# A nanobody against oxidized purine nucleoside triphosphate hydrolase

The target is oxidized purine nucleoside triphosphate hydrolase from Gammaproteobacteria.

Target sequence: MKPSHLKVRDIDWEGWQPDLTTTLMFVRRQREVLLIRKKTGLGKGKINGPGGKLEAQETPAECAVRETQEELNIVPINPVPRAELFFHAIDFPKILAFVFVADAFEGFPKESAEAMPLWTPMDALPFDQMWADDEFWLPQVLTDQSLKGWFSFVGDRLIDHEVIEGSVSF

Starting nanobody, numbered sequentially: EVQLVESGGGLVQPGGSLRLSCVGSGRLSTAFILGWYRQAPGQEPEFLARINGAGLIDYADSVKGRFTISRDLAKSTVYLQMDYLKPEDTAVYYCNAYNLDKDEEAWGQGTQVTVSS

A model of the two together, with the target as the first chain:
């Protein structure tokens, strides 16, 4: 039985505020999506999308583009907002993530100190090497659905989640 | 890596109060989430309270209204004021610091609180 304070329906989302606001960017090409293997920071060793922490005076779209350029040396073109994700944790920072998709980019992906690029087939996503929540929202995002998601974690273990399809704006 | 040292634990009667302190070996900046946990023998660790860099505070339902977290960044110290203590509050109390810039976590060694008549 899940601890009641970690069920998403029992969390006070109206009073909830993140410790970190972050972005994720998923660049697509044909039937592949550009992922990274994280070399540093939160989630080191996992496969994820490029992204990072929102800076002062920065919009989520600007952050998503900047982080992708820093990590992979490419500039995504016309990013579209697709998901707003709320990550609740007690033993971990509370994270709000804004997710973008782009179908065009400038430059050539390069490995950086922070990340190794991985063109990955969208029908063969390596969920066993990713954060446990990704399987519950990433496929929908990659098929152009928009959604909000609420997730609770203890460490890197997903305890509960809820995903609701619907338009997003950010 | 910051090191944390708790103090202020001890024996107290039911209904009494204690104030725990936790001092960091380095500056506890607003880049840290600071928190308190407790663990009784044979139990899983229990979250009690935390305060983030912006000063936003979260409490566990079990202690809301009785416990108060605060901090003094100039002294690199976080506090837990515990009022109306009950025998079920008996545990080892740990402070915790999570560095949001470095993704590093530190724990104190704990201080015993015993609530008994």
């Amino acid at each position: 039985m899940k601890p009641s304070h970690l069920k998403v329906r029992d969390i006070d989302w109206e009073g909830w505020q993140p410790d970190l606001t972050t972005t994720l960017m998923f660049v697509r090409r044909q039937r592949e999506v550009l992922l990274i293997r994280k070399k540093t920071g939160l989630g080191k060793g996992k496969i994820n999308g490029p992204g990072g922490k929102l800076e002062a005076q920065e919009t989520p779209a600007e952050c998503a583009v900047r982080e992708t350029q820093e990590e992979l040396n490419i500039v995504p073109i016309n990013p579209v907002p697709r998901a707003e994700l709320f990550f609740h944790a007690i033993d971990f920072p509370k994270i709000l993530a804004f997710v973008f998709v782009a179908d065009a980019f400038e430059g050539f992906p390069k490995e950086s100190a922070e990340a190794m690029p991985l063109w990955t087939p969208m029908d063969a996503l390596p969920f066993d090497q990713m954060w446990a929540d990704d399987e519950f929202w990433l496929p929908q995002v990659l098929t152009d659905q928009s959604l909000k998601g609420w997730f609770s974690f203890v460490g890197d273990r997903l305890i509960d989640h809820e995903v609701i399809e619907g338009s997003v704006s950010f | 890596e910051v090191q944390l040292v708790e103090s202020g634990g001890g024996l107290v009667q039911p209904g009494g109060s204690l104030r725990l302190s936790c001092v960091g070996s380095g500056r506890l900046s607003t880049a840290f989430i600071l928190g308190w946990y407790r663990q009784a023998p044979g139990q899983e660790p229990e979250f009690l309270a935390r305060i983030n860099g912006a000063g936003l505070i979260d409490y566990a339902d079990s202690v809301k209204g009785r416990f108060t977290i605060s901090r003094d960044l100039a002294k690199s110290t976080v506090y837990l004021q515990m009022d109306y203590l009950k025998p079920e509050d008996t545990a080892v109390y740990y402070c915790n610091a999570y560095n949001l810039d470095k993704d590093e976590e530190a724990w104190g060694q704990g201080t015993q609180v015993t609530v008994s008549s």

All structures and binding effects here are computed predictions, not measurements.

## The CDR2 face

The first candidate, D58T, changes the binder's Asp58, which forms a salt bridge with target Lys94. Carrying D58T, the binder is predicted to attach far less firmly than its parent sequence, the best design so far. No reliable binding pose emerges, probably because neutral threonine cannot replace the charge pairing.

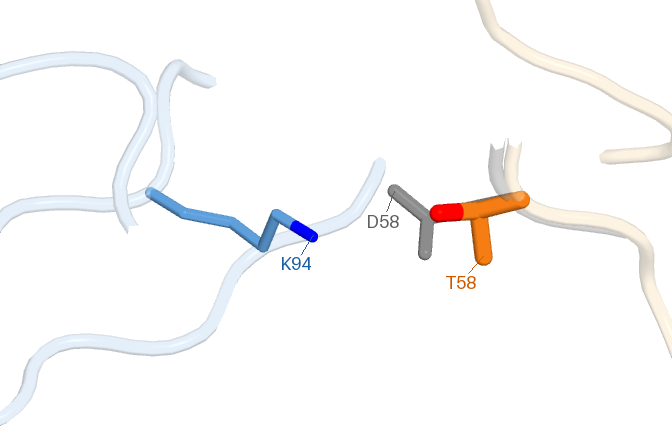
D58T overlaid on the parent pose near target Lys94, with the old side chain gray, the new one orange and target residues blue. In every panel, a dashed line is a polar contact in that particular model; the description keeps to bonds found in a majority of the models.

N52F replaces Asn52, which hydrogen-bonds to target Asp19. This binder is a weaker predicted hit than the parent sequence. Its placement is uncertain, and phenylalanine has no polar group to offer the carboxylate.

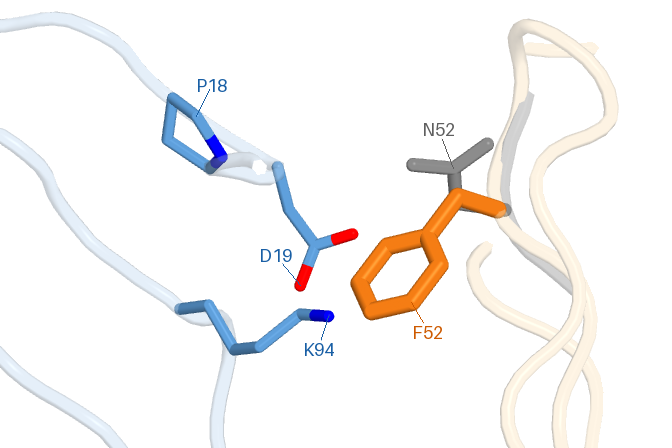
N52F overlaid on the parent pose near target Pro18, Asp19 and Lys94.

R50Y changes Arg50, which forms a salt bridge with target Asp19, hydrogen-bonds to the backbone of target Ile90 and Phe92, and rests against target Lys94 despite their like charges. The computed outcome is strongly negative for binding. The model finds no convincing pose, plausibly because tyrosine lacks arginine's charge and multiple hydrogen-bond donors.

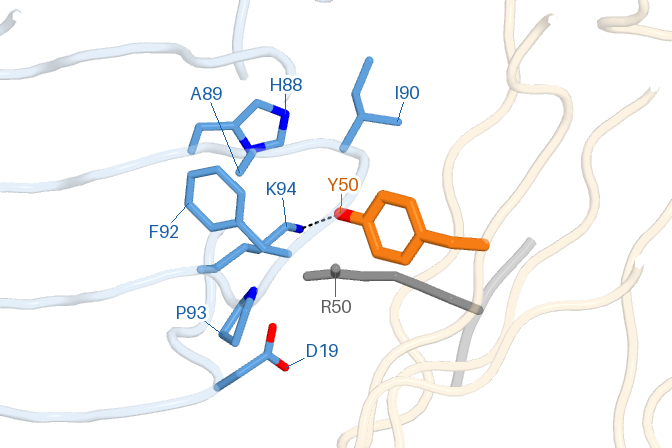
R50Y near target Asp19, Ile90, Phe92 and Lys94.

The next candidate pairs R50H with Y98F in CDR3, where Tyr98 lies against target Pro93. Should both be made, recognition is expected to deteriorate. The pose is unresolved. Histidine, short and mostly neutral, seems a poor partner for target Asp19, but the two effects cannot be separated.

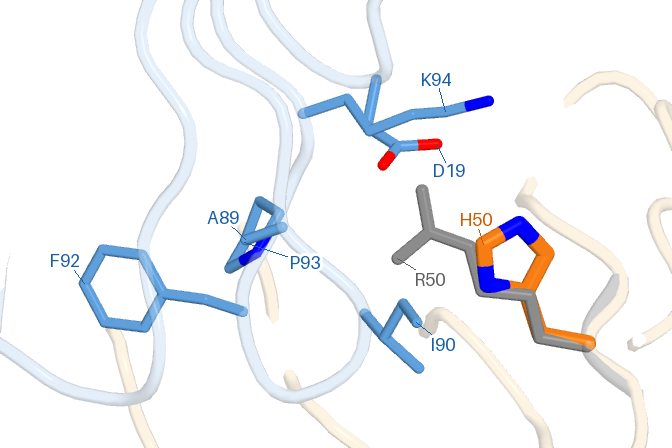
R50H overlaid on the parent pose near target Asp19, Ile90 and Phe92.

R50K comes with I33V, which shortens a CDR1 residue touching target Asp19 and Pro93. With these, the binder is predicted to attach far less firmly. It has no dependable pose, although lysine keeps the positive charge. Arginine's flat guanidinium group may matter, or valine may leave a gap.

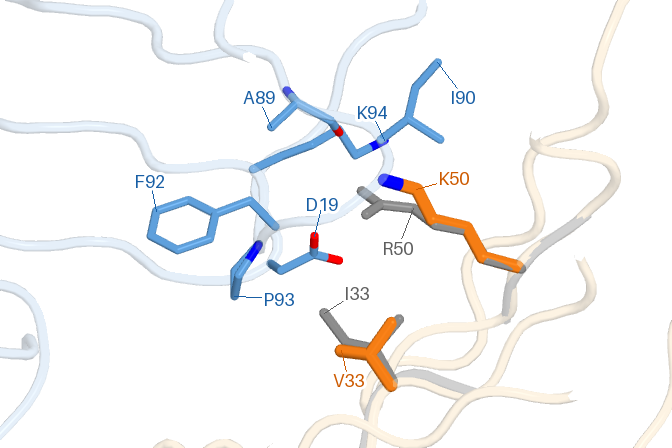
R50K and I33V overlaid on the parent pose near target Asp19, Phe92 and Pro93.

R50W puts tryptophan in place of the arginine that pairs with target Asp19. The result is a weaker predicted hit than the parent sequence. No clear pose forms, suggesting that bulk does not substitute for arginine's polar bonds.

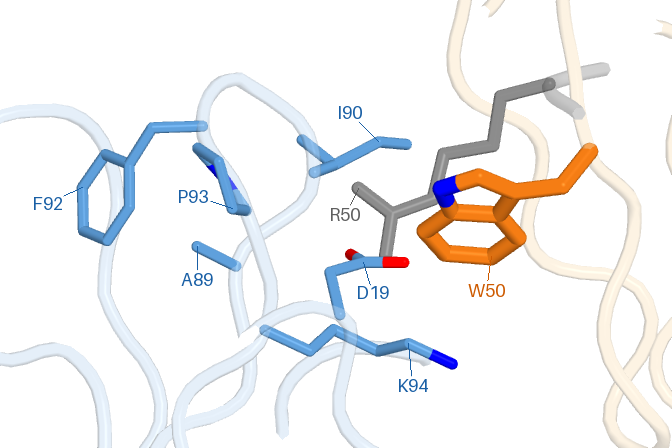
R50W near target Asp19, Ile90, Phe92 and Lys94.

## CDR3 and Arg50

D101M changes Asp101, which only grazes target Lys53. The computed effect on binding is strongly negative. The binder cannot be placed with confidence, and so slight a contact does not explain the loss. Longer-range charge attraction or loop shape may be involved.

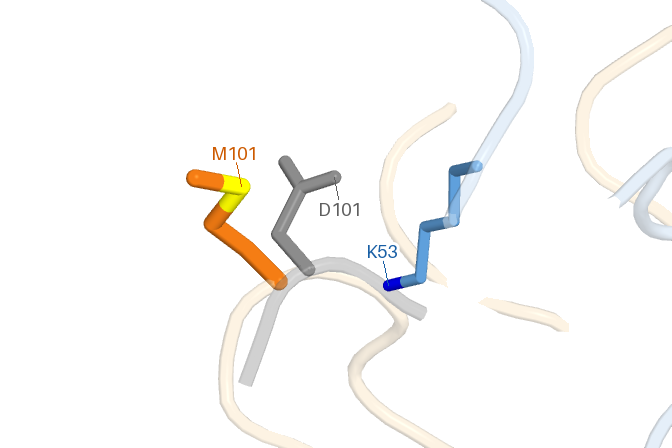
D101M overlaid on the parent pose near target Lys53.

R50L removes the arginine facing target Asp19, while D103V replaces Asp103, which touches target Leu42 and hydrogen-bonds to its backbone. Should both be made, predicted recognition deteriorates sharply. No trustworthy pose remains. Neither hydrocarbon side chain can hydrogen-bond, so either could be responsible.

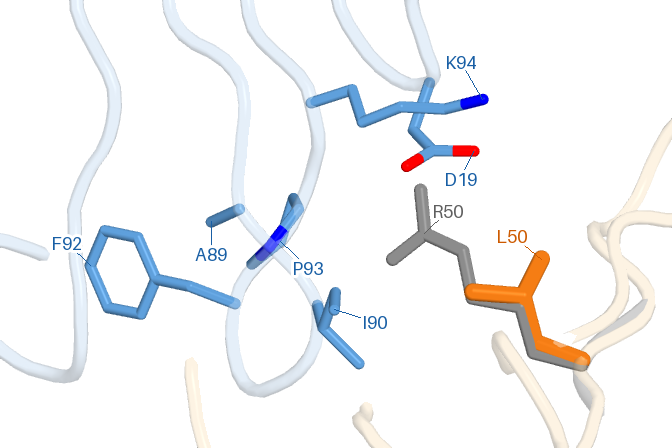
R50L overlaid on the parent pose near target Asp19, Ile90 and Phe92.

R50D reverses the charge facing target Asp19, and Y98N removes the ring lying on target Pro93. Carrying the pair, the binder is expected to hold far less firmly. Its position is undetermined. Repulsion between the aspartates and lost ring packing are both plausible causes.

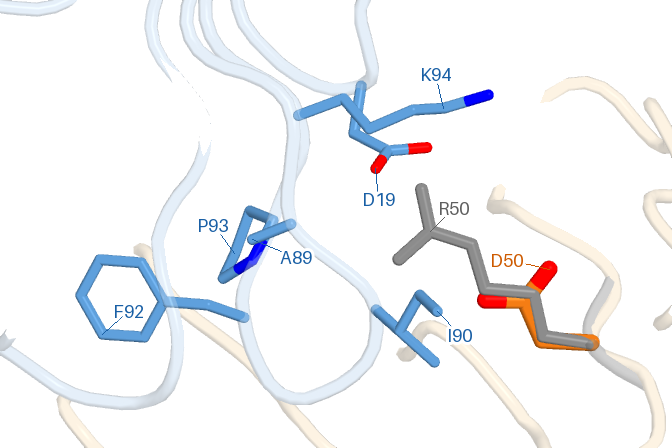
R50D overlaid on the parent pose near target Asp19, Pro93 and Lys94.

## CDR2 along target Gln17, Asp19 and Lys94

D58I places isoleucine where Asp58 pairs with target Lys94. This binder is a much weaker predicted hit. As with threonine, no firm pose appears, again pointing to the missing negative charge.

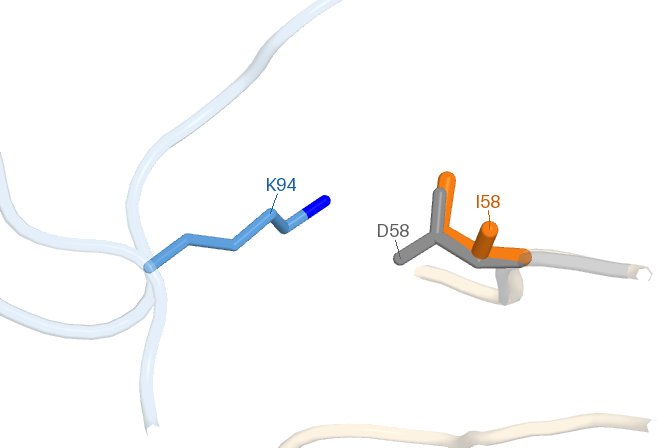
D58I overlaid on the parent pose near target Lys94.

I33V and N52F together alter two residues touching target Asp19, with Ile33 also contacting target Pro93. The computed outcome is strongly negative for binding. The drop exceeds that of N52F alone, hinting that valine adds a cost, although neither candidate has a reliable pose.

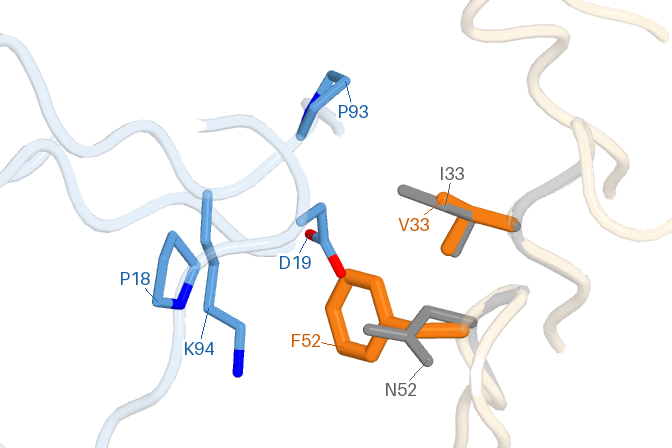
N52F and I33V overlaid on the parent pose near target Pro18, Asp19 and Pro93.

N52H swaps the amide that bonds to target Asp19 for an imidazole ring. Should it be made, recognition is predicted to deteriorate greatly. No credible pose results. Histidine can donate hydrogen bonds, so with phenylalanine also disfavored, the site may need asparagine's size and geometry.

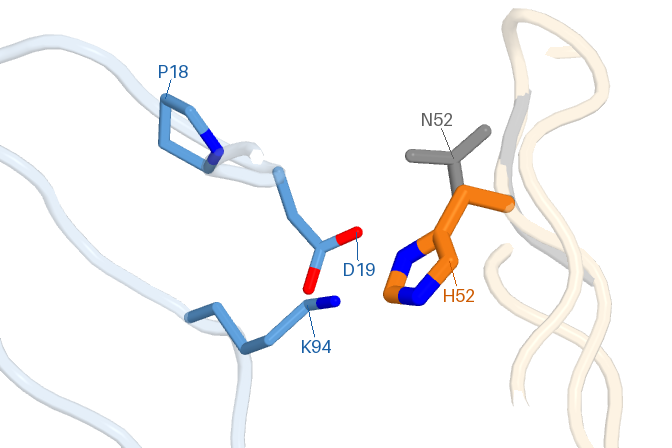
N52H overlaid on the parent pose near target Pro18, Asp19 and Lys94.

L56Q changes Leu56, which rests on target Gln17. Carrying L56Q, the binder is predicted to attach more firmly, and it becomes the parent sequence. Gln56 keeps that contact, while the binder's Arg50 no longer presses against target Lys94. An amide may suit this polar neighbor better, though no new hydrogen bond explains the gain.

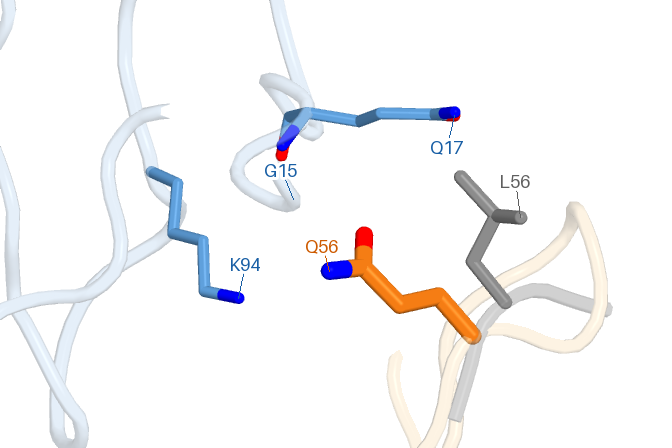
L56Q near target Gly15, Gln17 and Lys94.

D58L, made with Gln56 in place, replaces the salt-bridge partner of target Lys94 with leucine. It is a far weaker predicted hit than the new parent sequence. The pose is again uncertain. Three different neutral replacements now suggest that the charge is what counts.

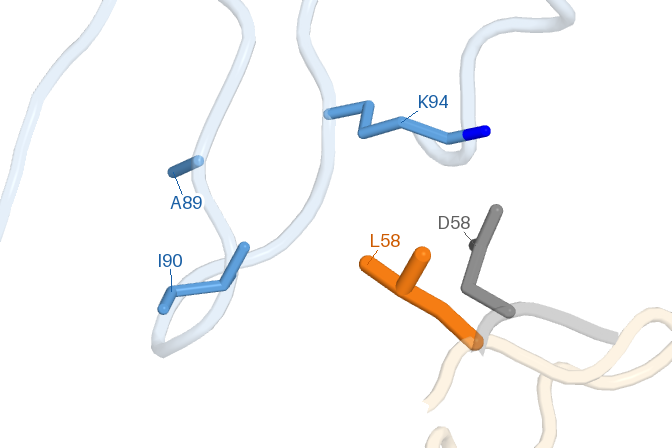
D58L near target Ala89, Ile90 and Lys94.

## CDR3, CDR1 and the framework

Y98D and L100Q alter the two CDR3 residues lying on target Pro93. Leu100 also touches target Leu20, and its backbone hydrogen-bonds to target Lys53. The computed result is strongly negative for binding. The model settles on no pose. Polar side chains probably suit this hydrophobic patch poorly, though neither mutation is tested alone.

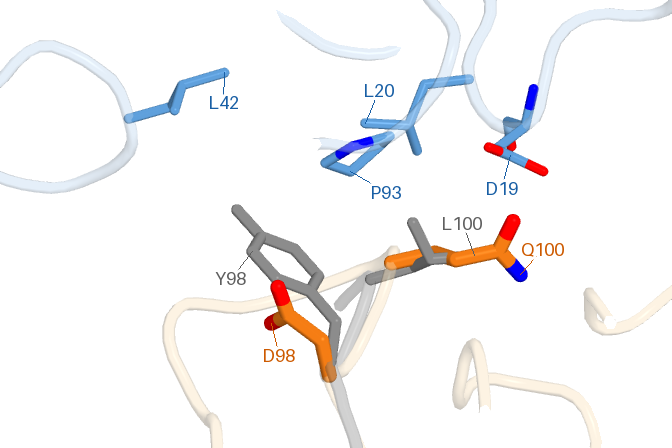
L100Q and Y98D overlaid on the parent pose near target Leu20, Leu42 and Pro93.

S29T changes Ser29 in CDR1, which has no lasting contact with the target. Should it be made, recognition is expected to continue essentially unaltered, so the parent sequence stays. Thr29 also makes no stable contact, which likely explains why the extra methyl group matters little.

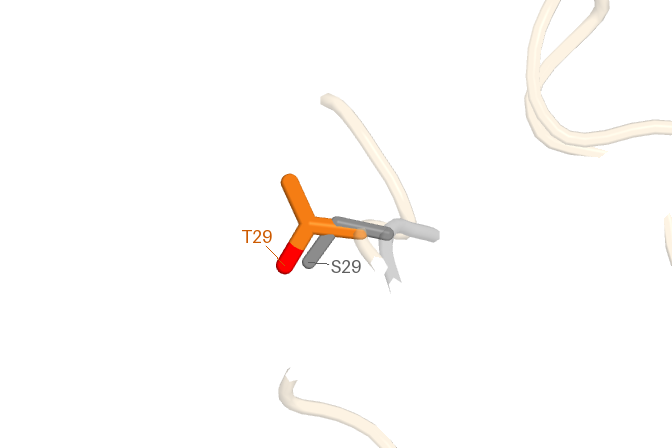
S29T, with no target residue close enough to be drawn.

F32Y changes Phe32, which makes no consistent target contact, and E105Q changes Glu105, which just brushes target Asp91. Carrying both, the binder is predicted to attach far more firmly, and it becomes the parent sequence. Tyr32 still has no regular contact, and Gln105 still only brushes the aspartate.

The new contacts arise in the framework. The binder's Pro45 rests on target Met1 and shares a backbone hydrogen bond with target Lys2, which the binder's Glu46 also touches. Removing a negative charge near target Asp91 may ease repulsion and let the framework settle closer, but neither mutation can be credited alone.

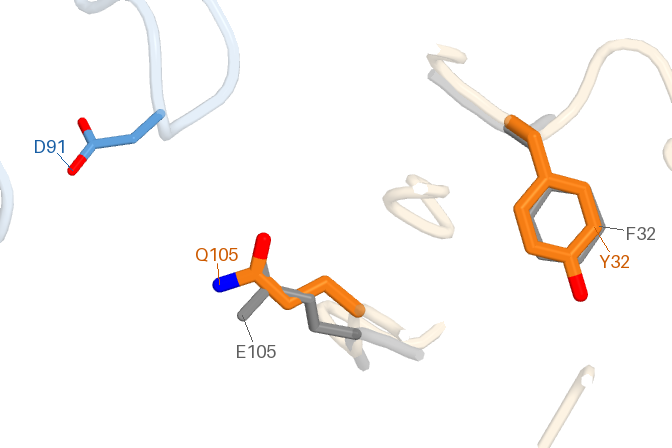
E105Q and F32Y, with target Asp91 drawn.

I33Y enlarges the residue touching target Asp19 and Pro93, while R50I replaces the arginine that pairs with target Asp19 and sits near target Lys94. This binder is a much weaker predicted hit than the parent sequence. It lacks a convincing pose, perhaps through the lost salt bridge, crowding by tyrosine, or both.

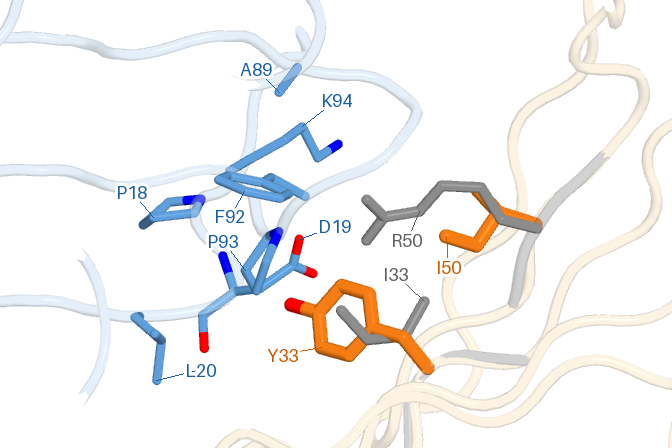
R50I and I33Y overlaid on the parent pose near target Asp19, Pro93 and Lys94.

## The whole interface

The best design carries F32Y, L56Q and E105Q. It is predicted to bind far better than the starting nanobody, and its interface is modelled with confidence.

Final sequence: EVQLVESGGGLVQPGGSLRLSCVGSGRLSTAYILGWYRQAPGQEPEFLARINGAGQIDYADSVKGRFTISRDLAKSTVYLQMDYLKPEDTAVYYCNAYNLDKDEQAWGQGTQVTVSS

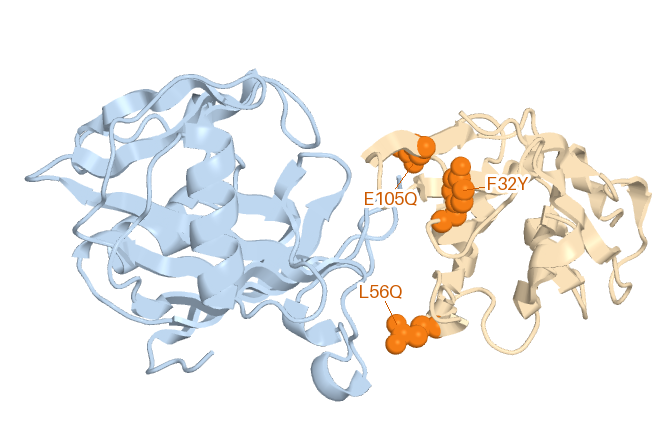
The final complex, with the target pale blue, the binder pale orange and the mutated side chains as orange spheres.

The predictions favor a binder that meets the target's charges precisely. Target Asp19 takes a salt bridge from Arg50 and a hydrogen bond from Asn52, while target Lys94 pairs with Asp58. Every candidate that changes one of these three binder residues fares worse. Near target Lys53, the models favor keeping Asp101 and Asp103, the latter now forming a salt bridge with it.

Hydrophobic packing complements these bonds. The binder's Ile33, Tyr98 and Leu100 cover target Pro93, with Leu100 also reaching target Leu20, although these positions are only ever mutated in pairs. In the framework, Phe47 rests on target Ile90 and Tyr37 bonds to its backbone, while Glu44, Pro45 and Glu46 hold the target's N-terminus.

The predicted gains come from the edges: glutamine at binder position 56 beside target Gln17, and Tyr32 together with a neutral Gln105 near target Asp91. The models argue against neutralizing the charged anchors, putting rings at binder positions 50 or 52, or making both residues 98 and 100 small or polar over target Pro93.